An arginine sits on a helix of our target, the only positively charged residue in a site that otherwise mixes hydrophobic, polar and acidic side chains. The target is a VapC family toxin from a type II toxin-antitoxin system of an unclassified Sphingobium, and our binder is a nanobody. Every structure and outcome here comes from computation, and none from measurement.

Here is the target: MILVDSNIWRQTGNPGGDPTVQQWLSDNDANLALSAVVLGEMHFGMKLMPEGKRRTDIAHWLEQLSRSFEGSIVSFDQDCAVAFGELAAHEKRAGRNPSTIDLQIAAQAITHRMSIATRNVKDFAHSGVTLINPWEA

And here is our first working design: QVQLQESGGGLVQAGGSLRLSCKASGITLSNYDVTWYRQAPGKERELVALIYSSGSTYTVDSVKGRFTISRDNVQNTVYLEMNNLKPEDTAVYYCNAFRYAVGENYWGQGTQVTVSS

Here is the predicted structure of the unmutated complex.
Amino acid sequence: MILVDSNIWRQTGNPGGDPTVQQWLSDNDANLALSAVVLGEMHFGMKLMPEGKRRTDIAHWLEQLSRSFEGSIVSFDQDCAVAFGELAAHEKRAGRNPSTIDLQIAAQAITHRMSIATRNVKDFAHSGVTLINPWEA
Amino acid sequence: QVQLQESGGGLVQAGGSLRLSCKASGITLSNYDVTWYRQAPGKERELVALIYSSGSTYTVDSVKGRFTISRDNVQNTVYLEMNNLKPEDTAVYYCNAFRYAVGENYWGQGTQVTVSS
Repeated sequence: MILVDSNIWRQTGNPGGDPTVQQWLSDNDANLALSAVVLGEMHFGMKLMPEGKRRTDIAHWLEQLSRSFEGSIVSFDQDCAVAFGELAAHEKRAGRNPSTIDLQIAAQAITHRMSIATRNVKDFAHSGVTLINPWEA
Repeated sequence: QVQLQESGGGLVQAGGSLRLSCKASGITLSNYDVTWYRQAPGKERELVALIYSSGSTYTVDSVKGRFTISRDNVQNTVYLEMNNLKPEDTAVYYCNAFRYAVGENYWGQGTQVTVSS
């Protein structure tokens, strides 16, 4: 199972998304997972937009995406919270400062033994999970 | 060209039945999540029923037990069976075909359903 970050999902939610990434998503469809943390990040970005047609279109797309993954959205539960605390402390002791969102996504992947698909492999490089960059796959 | 064509709408008395059809050309509907939406005047468009590409279905609580979504792969058509219709079911009904992986999101033009008291 592959946990997909928001930058990759956005390639299918906006006009002009990258065809290479769209093909990668299609080829891996059976193995993809939608993170509740990533879903929250995308809703946050949408809610910061001015009211209008574009915001409404993205809101509808987010609803359609969520429905496509009904029953298979990855939660951030107690086991994820423990993994997050362990990873965040490890990163801080090593002098690194990854974002809280990236640490939460990594914690989900650690807890559920998933790979992470991301453009920014460096943001997850020390998490111990398999990383996939669909732009370079 | 991809086209979704809704049909089967019309005027019906409360308690009556209708069957809406969404026939596709240019795509194979069984590869898509197909949703019936409805929009009443002055209201936002709302989901009514969904059939996933897997064949699993979902129907919102307000129409559960009255509406049934189904698919005929030979006819490349998705149906919405509407029974025990109520005036609050009056709306334009839209068919949507969605496949997230390739950015495909198709809409029909809608069909009017009017339920009189």

We number residues sequentially along each chain, without an antibody scheme.

## Design 1: N96L+F98Y

We begin in the binder's CDR3, where Asn96 hydrogen-bonds to target Gln64, and Phe98 rests against target Trp61, Gln64 and Leu65. N96L+F98Y likely makes a far looser binder than the working design. No reliable bound arrangement emerges, so we have no new contacts to read. Leucine cannot make asparagine's hydrogen bond, and tyrosine brings a hydroxyl to a largely hydrophobic patch, so either swap could be responsible. We keep neither.

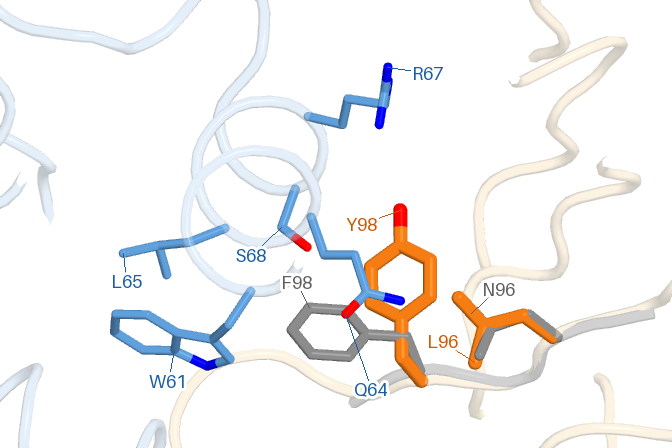
N96L+F98Y laid onto the earlier pose, with old side chains in gray, new ones in orange, and target residues including Trp61, Gln64 and Leu65 in blue. Here and below, any dashes link polar atoms that lie close in one sampled model; some don't hold up in repeat predictions, and the text doesn't count them.

## Design 2: Y100K+A101T

Further along CDR3, Tyr100 lies among target Trp9, Leu32, Leu65 and Phe69 and hydrogen-bonds to Asp29, while binder Ala101 touches target Leu25 and Ser26. If Y100K+A101T is tested, it should come out ahead of the working design. Lys100 forms a salt bridge with target Asp29 and lies along Leu65, Ser68 and Phe69. Thr101 keeps alanine's contacts and also reaches Asp29. The charge pairing is a plausible reason, though we cannot separate the swaps. Both go forward.

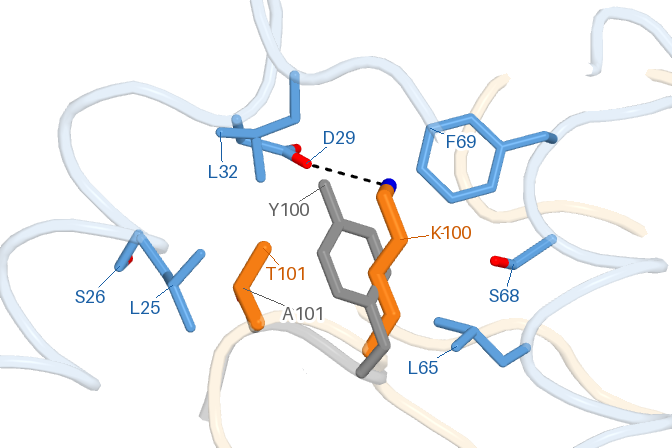
Y100K+A101T near target Leu25, Ser26, Asp29 and Phe69.

## Design 3: D33T+S54K

In CDR1, Asp33 now only grazes target Ser68, and in CDR2, Ser54 hydrogen-bonds to target Glu70. With D33T+S54K, predicted binding goes down sharply. Neither new side chain holds a lasting contact, and binder Tyr37 loses its hydrogen bond to target Arg67. You might expect lysine to pair with Glu70, but no such salt bridge appears. The lost hydrogen bonds may explain the drop, and we discard the pair.

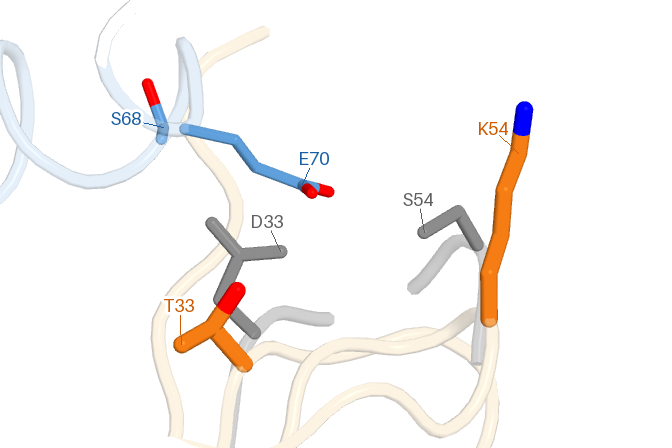
D33T+S54K with target Ser68 and Glu70.

## Design 4: D33R+Y52D

Binder Asp33, at the edge of target Ser68, now changes along with binder Tyr52, which covers target Arg67, Ser68 and Glu70 and hydrogen-bonds to the Arg67 backbone. Following D33R+Y52D, the complex is predicted to be much less stable. The nanobody cannot be placed with confidence. Repulsion is one guess, since the old pose would put an aspartate near Glu70 and perhaps an arginine near Arg67. The working design stands.

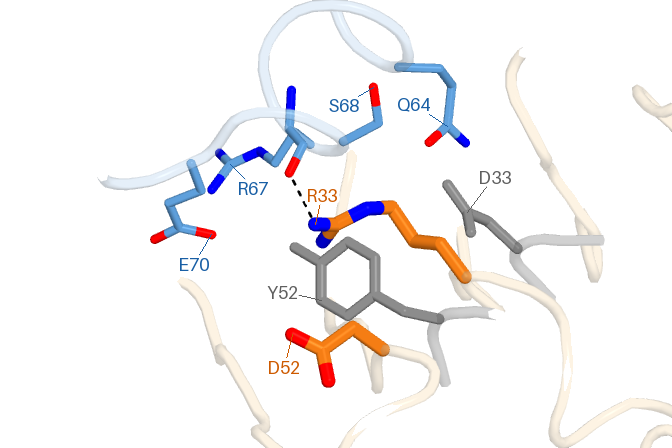
D33R+Y52D with target Gln64, Arg67, Ser68 and Glu70.

## Design 5: N96Y+F98W

We return to binder Asn96, bonded to target Gln64, and binder Phe98, seated on target Trp61, Gln64 and Leu65. N96Y+F98W likely gives a much looser binder than the working design. Again we get no trustworthy pose. Both pairs tried here remove the amide at 96 and enlarge the ring at 98, which suggests that at least one of those changes is poorly tolerated. The original residues stay.

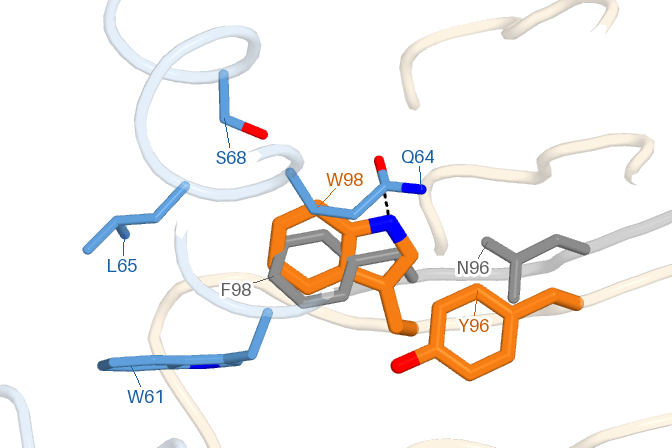
N96Y+F98W with target Trp61, Gln64, Leu65 and Ser68.

## Design 6: D33T+S54G

Recall that binder Asp33 brushes target Ser68, and binder Ser54 bonds to target Glu70. Put to the test, D33T+S54G should finish far behind the working design. Its placement is too uncertain for contacts to explain why. Both designs with this pair of positions introduce Thr33 and remove the serine hydroxyl, so either remains a suspect. We take neither swap.

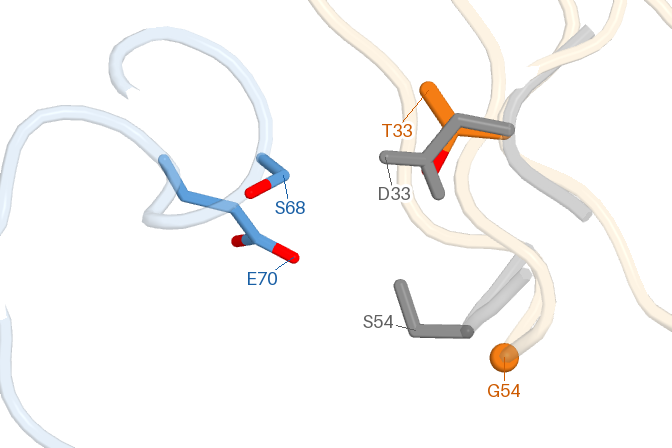
D33T+S54G with target Ser68 and Glu70.

## Design 7: L50W+K100R

Leu50, in CDR2, hardly reaches target Arg67, while binder Lys100 holds the salt bridge to target Asp29. With L50W+K100R, computed binding goes up a great deal. Trp50 lies against Arg67, which also gains a hydrogen bond from binder Thr35. Arg100 keeps the salt bridge and adds hydrogen bonds to the target backbone at Asp29 and Ser68.

A broad aromatic ring suits the flat, charged end of the target's arginine, and the binder's new arginine can donate hydrogen bonds across a wider span than lysine. Either could contribute, and both swaps enter the working design.

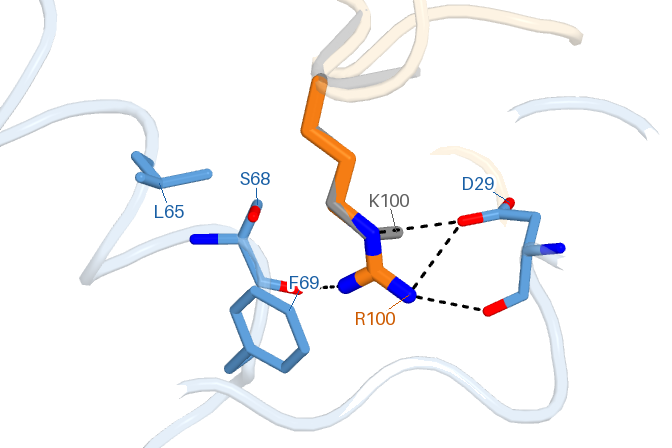
K100R with target Asp29, Leu65, Ser68 and Phe69.

## Design 8: Y52T

Binder Tyr52 still spans target Arg67, Ser68 and Glu70 and bonds to the Arg67 backbone. Following Y52T, the modelled complex is more stable. Thr52 touches only Ser68, but binder Asp33 regains a hydrogen bond to that serine, and framework Leu47 returns to Arg67. Some contacts go, including the bond from binder Thr35. Perhaps the smaller side chain lets its neighbours settle against the helix. We carry Thr52 forward.

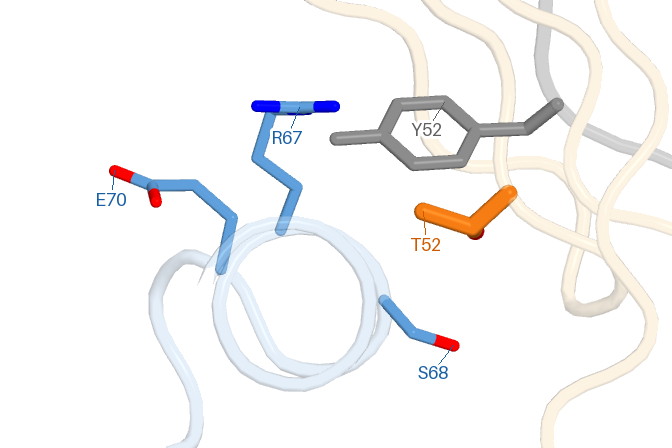
Y52T with target Arg67, Ser68 and Glu70.

## Design 9: S53D+R100Y

Binder Ser53 sits at the fringe of target Asp29, the salt-bridge partner of binder Arg100. S53D+R100Y likely leaves the binder far looser than the working design. Tyr100 finds target Trp9, Leu32 and Leu65 again, but the salt bridge is gone, and Asp53 puts a negative charge beside Asp29. Both swaps probably worsen the electrostatics there, and we drop them.

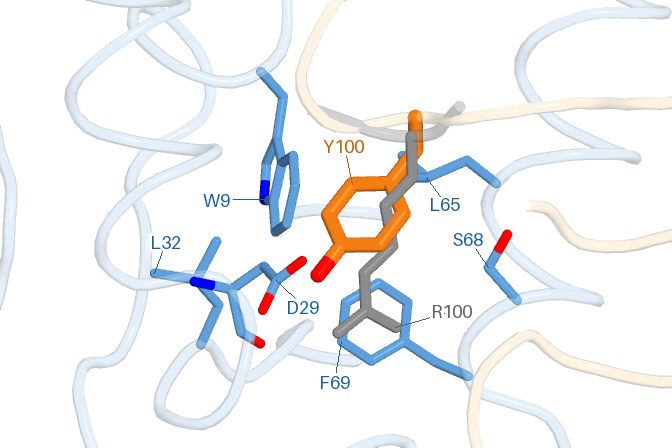
R100Y with target Trp9, Asp29, Leu32, Leu65 and Phe69.

## Design 10: V102P

Val102, in CDR3, leans on target Gln22. If V102P is tested, it should come out behind the working design. Proline still touches Gln22, but contacts shift elsewhere: binder Asp33 and Trp50 lose hydrogen bonds, while binder Thr35 and Ser54 gain them. Proline's constrained backbone may change how the whole nanobody sits. Valine stays.

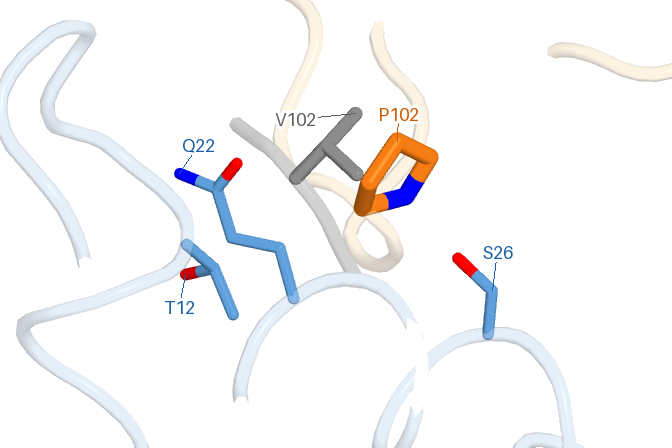
V102P with target Thr12, Gln22 and Ser26.

## Design 11: T101Y

Binder Thr101 nestles against target Leu25, Ser26 and Asp29, with a hydrogen bond to Ser26. With T101Y, binding is expected to fall steeply. Tyrosine reaches further, to target Trp9, Thr12, Leu32 and Phe69, and bonds to Asp29. Yet the Ser26 bond disappears, and binder Arg100 loses its bond to the Asp29 backbone. The ring may be intruding on that arginine, so we retain threonine.

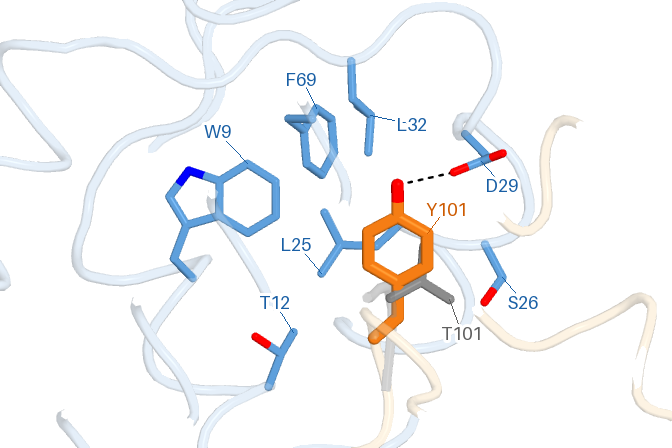
T101Y with target Trp9, Leu25, Ser26, Asp29 and Phe69.

## Design 12: S53N+Y58N

In CDR2, Ser53 skims target Asp29, while Tyr58 rests on target Glu70 and bonds to its backbone. Following S53N+Y58N, the complex is predicted to be about equally stable. Asn53 gains a hydrogen bond to Asp29, and Asn58 nearly lets go of Glu70. A gain may offset a loss, or both may matter little. The working design is unchanged.

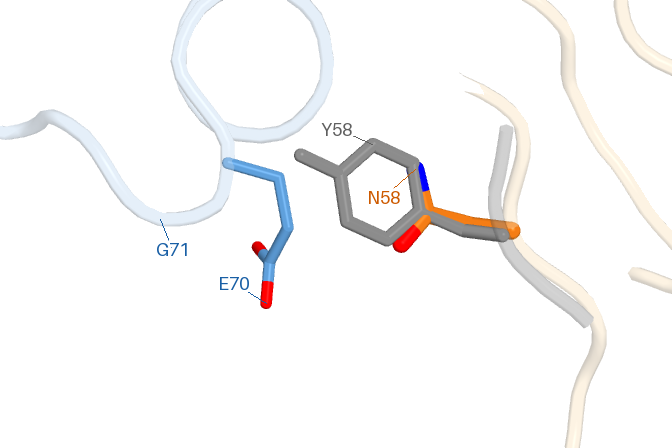
Y58N with target Glu70 and Gly71.

## Design 13: T101N+G103I

Binder Thr101 contacts target Leu25, Ser26 and Asp29, and binder Gly103 scarcely meets target Thr12. T101N+G103I likely makes a much looser binder than the working design. Asn101 touches only Ser26, while Ile103 reaches target Thr12, Asn14 and Pro15. Binder Asp33 and Trp50 lose their hydrogen bonds. Poorer packing at 101 or new bulk at 103 could be the cause, and neither swap is kept.

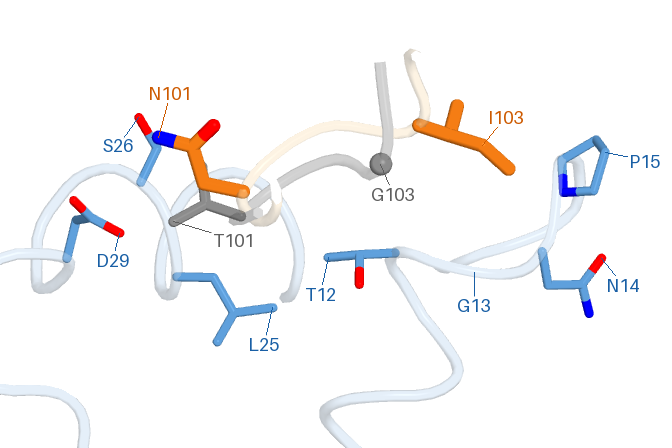
T101N+G103I with target Thr12, Asn14, Pro15, Leu25, Ser26 and Asp29.

## Design 14: W50I

Binder Trp50 lies across target Arg67 and Glu70 and hydrogen-bonds to the Arg67 backbone. In a test, W50I should land well behind the working design. Isoleucine makes only glancing contact with Arg67, as leucine did, and binder Tyr58 comes away from Glu70. This single swap suggests that tryptophan's reach and hydrogen bond supply something the smaller aliphatic side chains cannot. Trp50 remains.

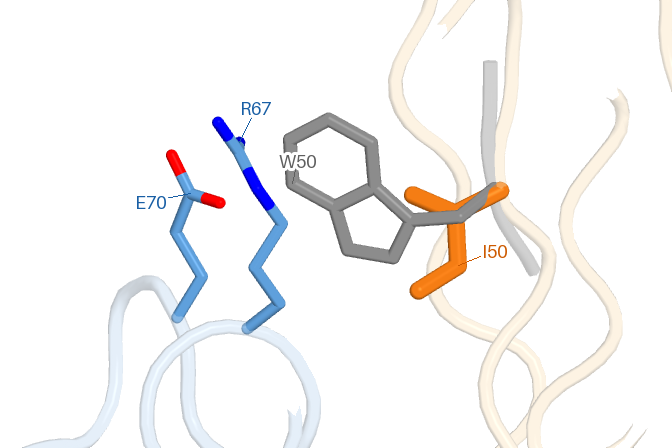
W50I with target Arg67 and Glu70.

## Design 15: S53E+G103I

Binder Ser53 and Gly103 make only faint contact, with target Asp29 and Thr12 respectively. With S53E+G103I, predicted binding goes down heavily. Glu53 brings a like charge close to Asp29, and Ile103 again meets target Thr12, Asn14 and Pro15 as binder Asp33 and Trp50 lose hydrogen bonds. Repulsion and a shifted fit are both plausible, but neither swap is tried alone. We set them aside.

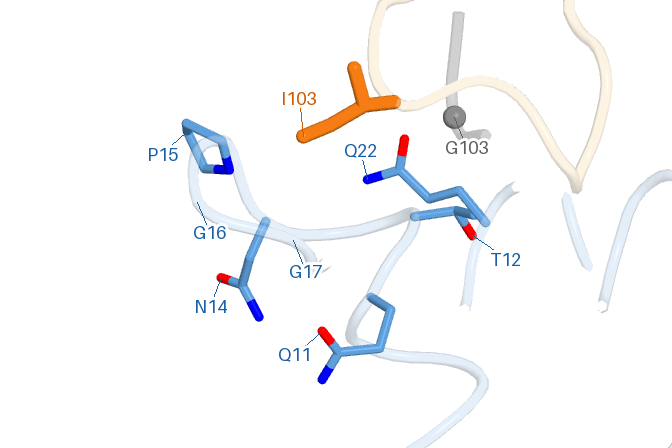
G103I with target Thr12, Asn14, Pro15 and Gln22.

## The best design and what the target favors

Design 8 is our best overall. It carries L50W+Y52T+Y100R+A101T and is predicted to bind far better than the starting nanobody.

Here is its sequence: QVQLQESGGGLVQAGGSLRLSCKASGITLSNYDVTWYRQAPGKERELVAWITSSGSTYTVDSVKGRFTISRDNVQNTVYLEMNNLKPEDTAVYYCNAFRRTVGENYWGQGTQVTVSS

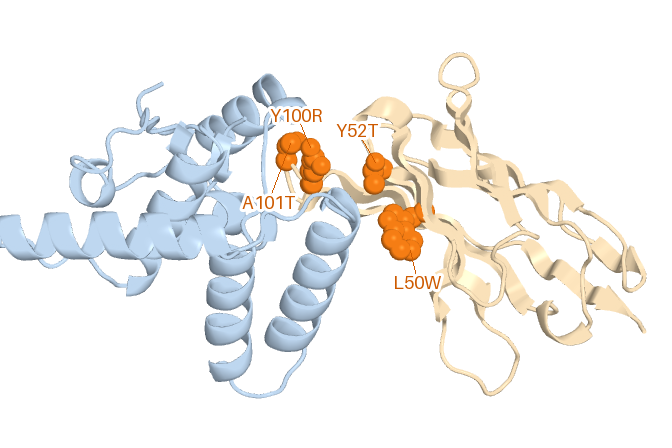
The whole final complex, with the target in pale blue, the binder in pale orange, and side chains that differ from the start as orange spheres.

So what does this target want? Around its Arg67, Ser68 and Glu70, the predictions favor a large aromatic tryptophan at binder position 50 and, alongside it, a small threonine at 52, each supported by a single swap. Binder Asp33, Tyr37, Leu47 and Tyr58 complete that face. Around target Asp29, they favor a positive hydrogen-bond donor at 100, arginine in our best design, though that position only ever changes in pairs. Beside it, they favor a compact threonine at 101 that can bond to target Ser26. At target Trp61 and Gln64, they favor keeping the binder's Phe98 ring and Asn96 amide, with binder Asn105 also bonding to Gln64.

The predictions argue against isoleucine at binder position 50, tyrosine at 101 and proline at 102. With less certainty, because the swaps come in pairs, they also argue against an acid at 53, isoleucine at 103, larger residues at 96 and 98, and replacing Asp33 or Ser54. Overall, they favor a close fit around target Asp29 and Arg67 over simply touching more of the surface.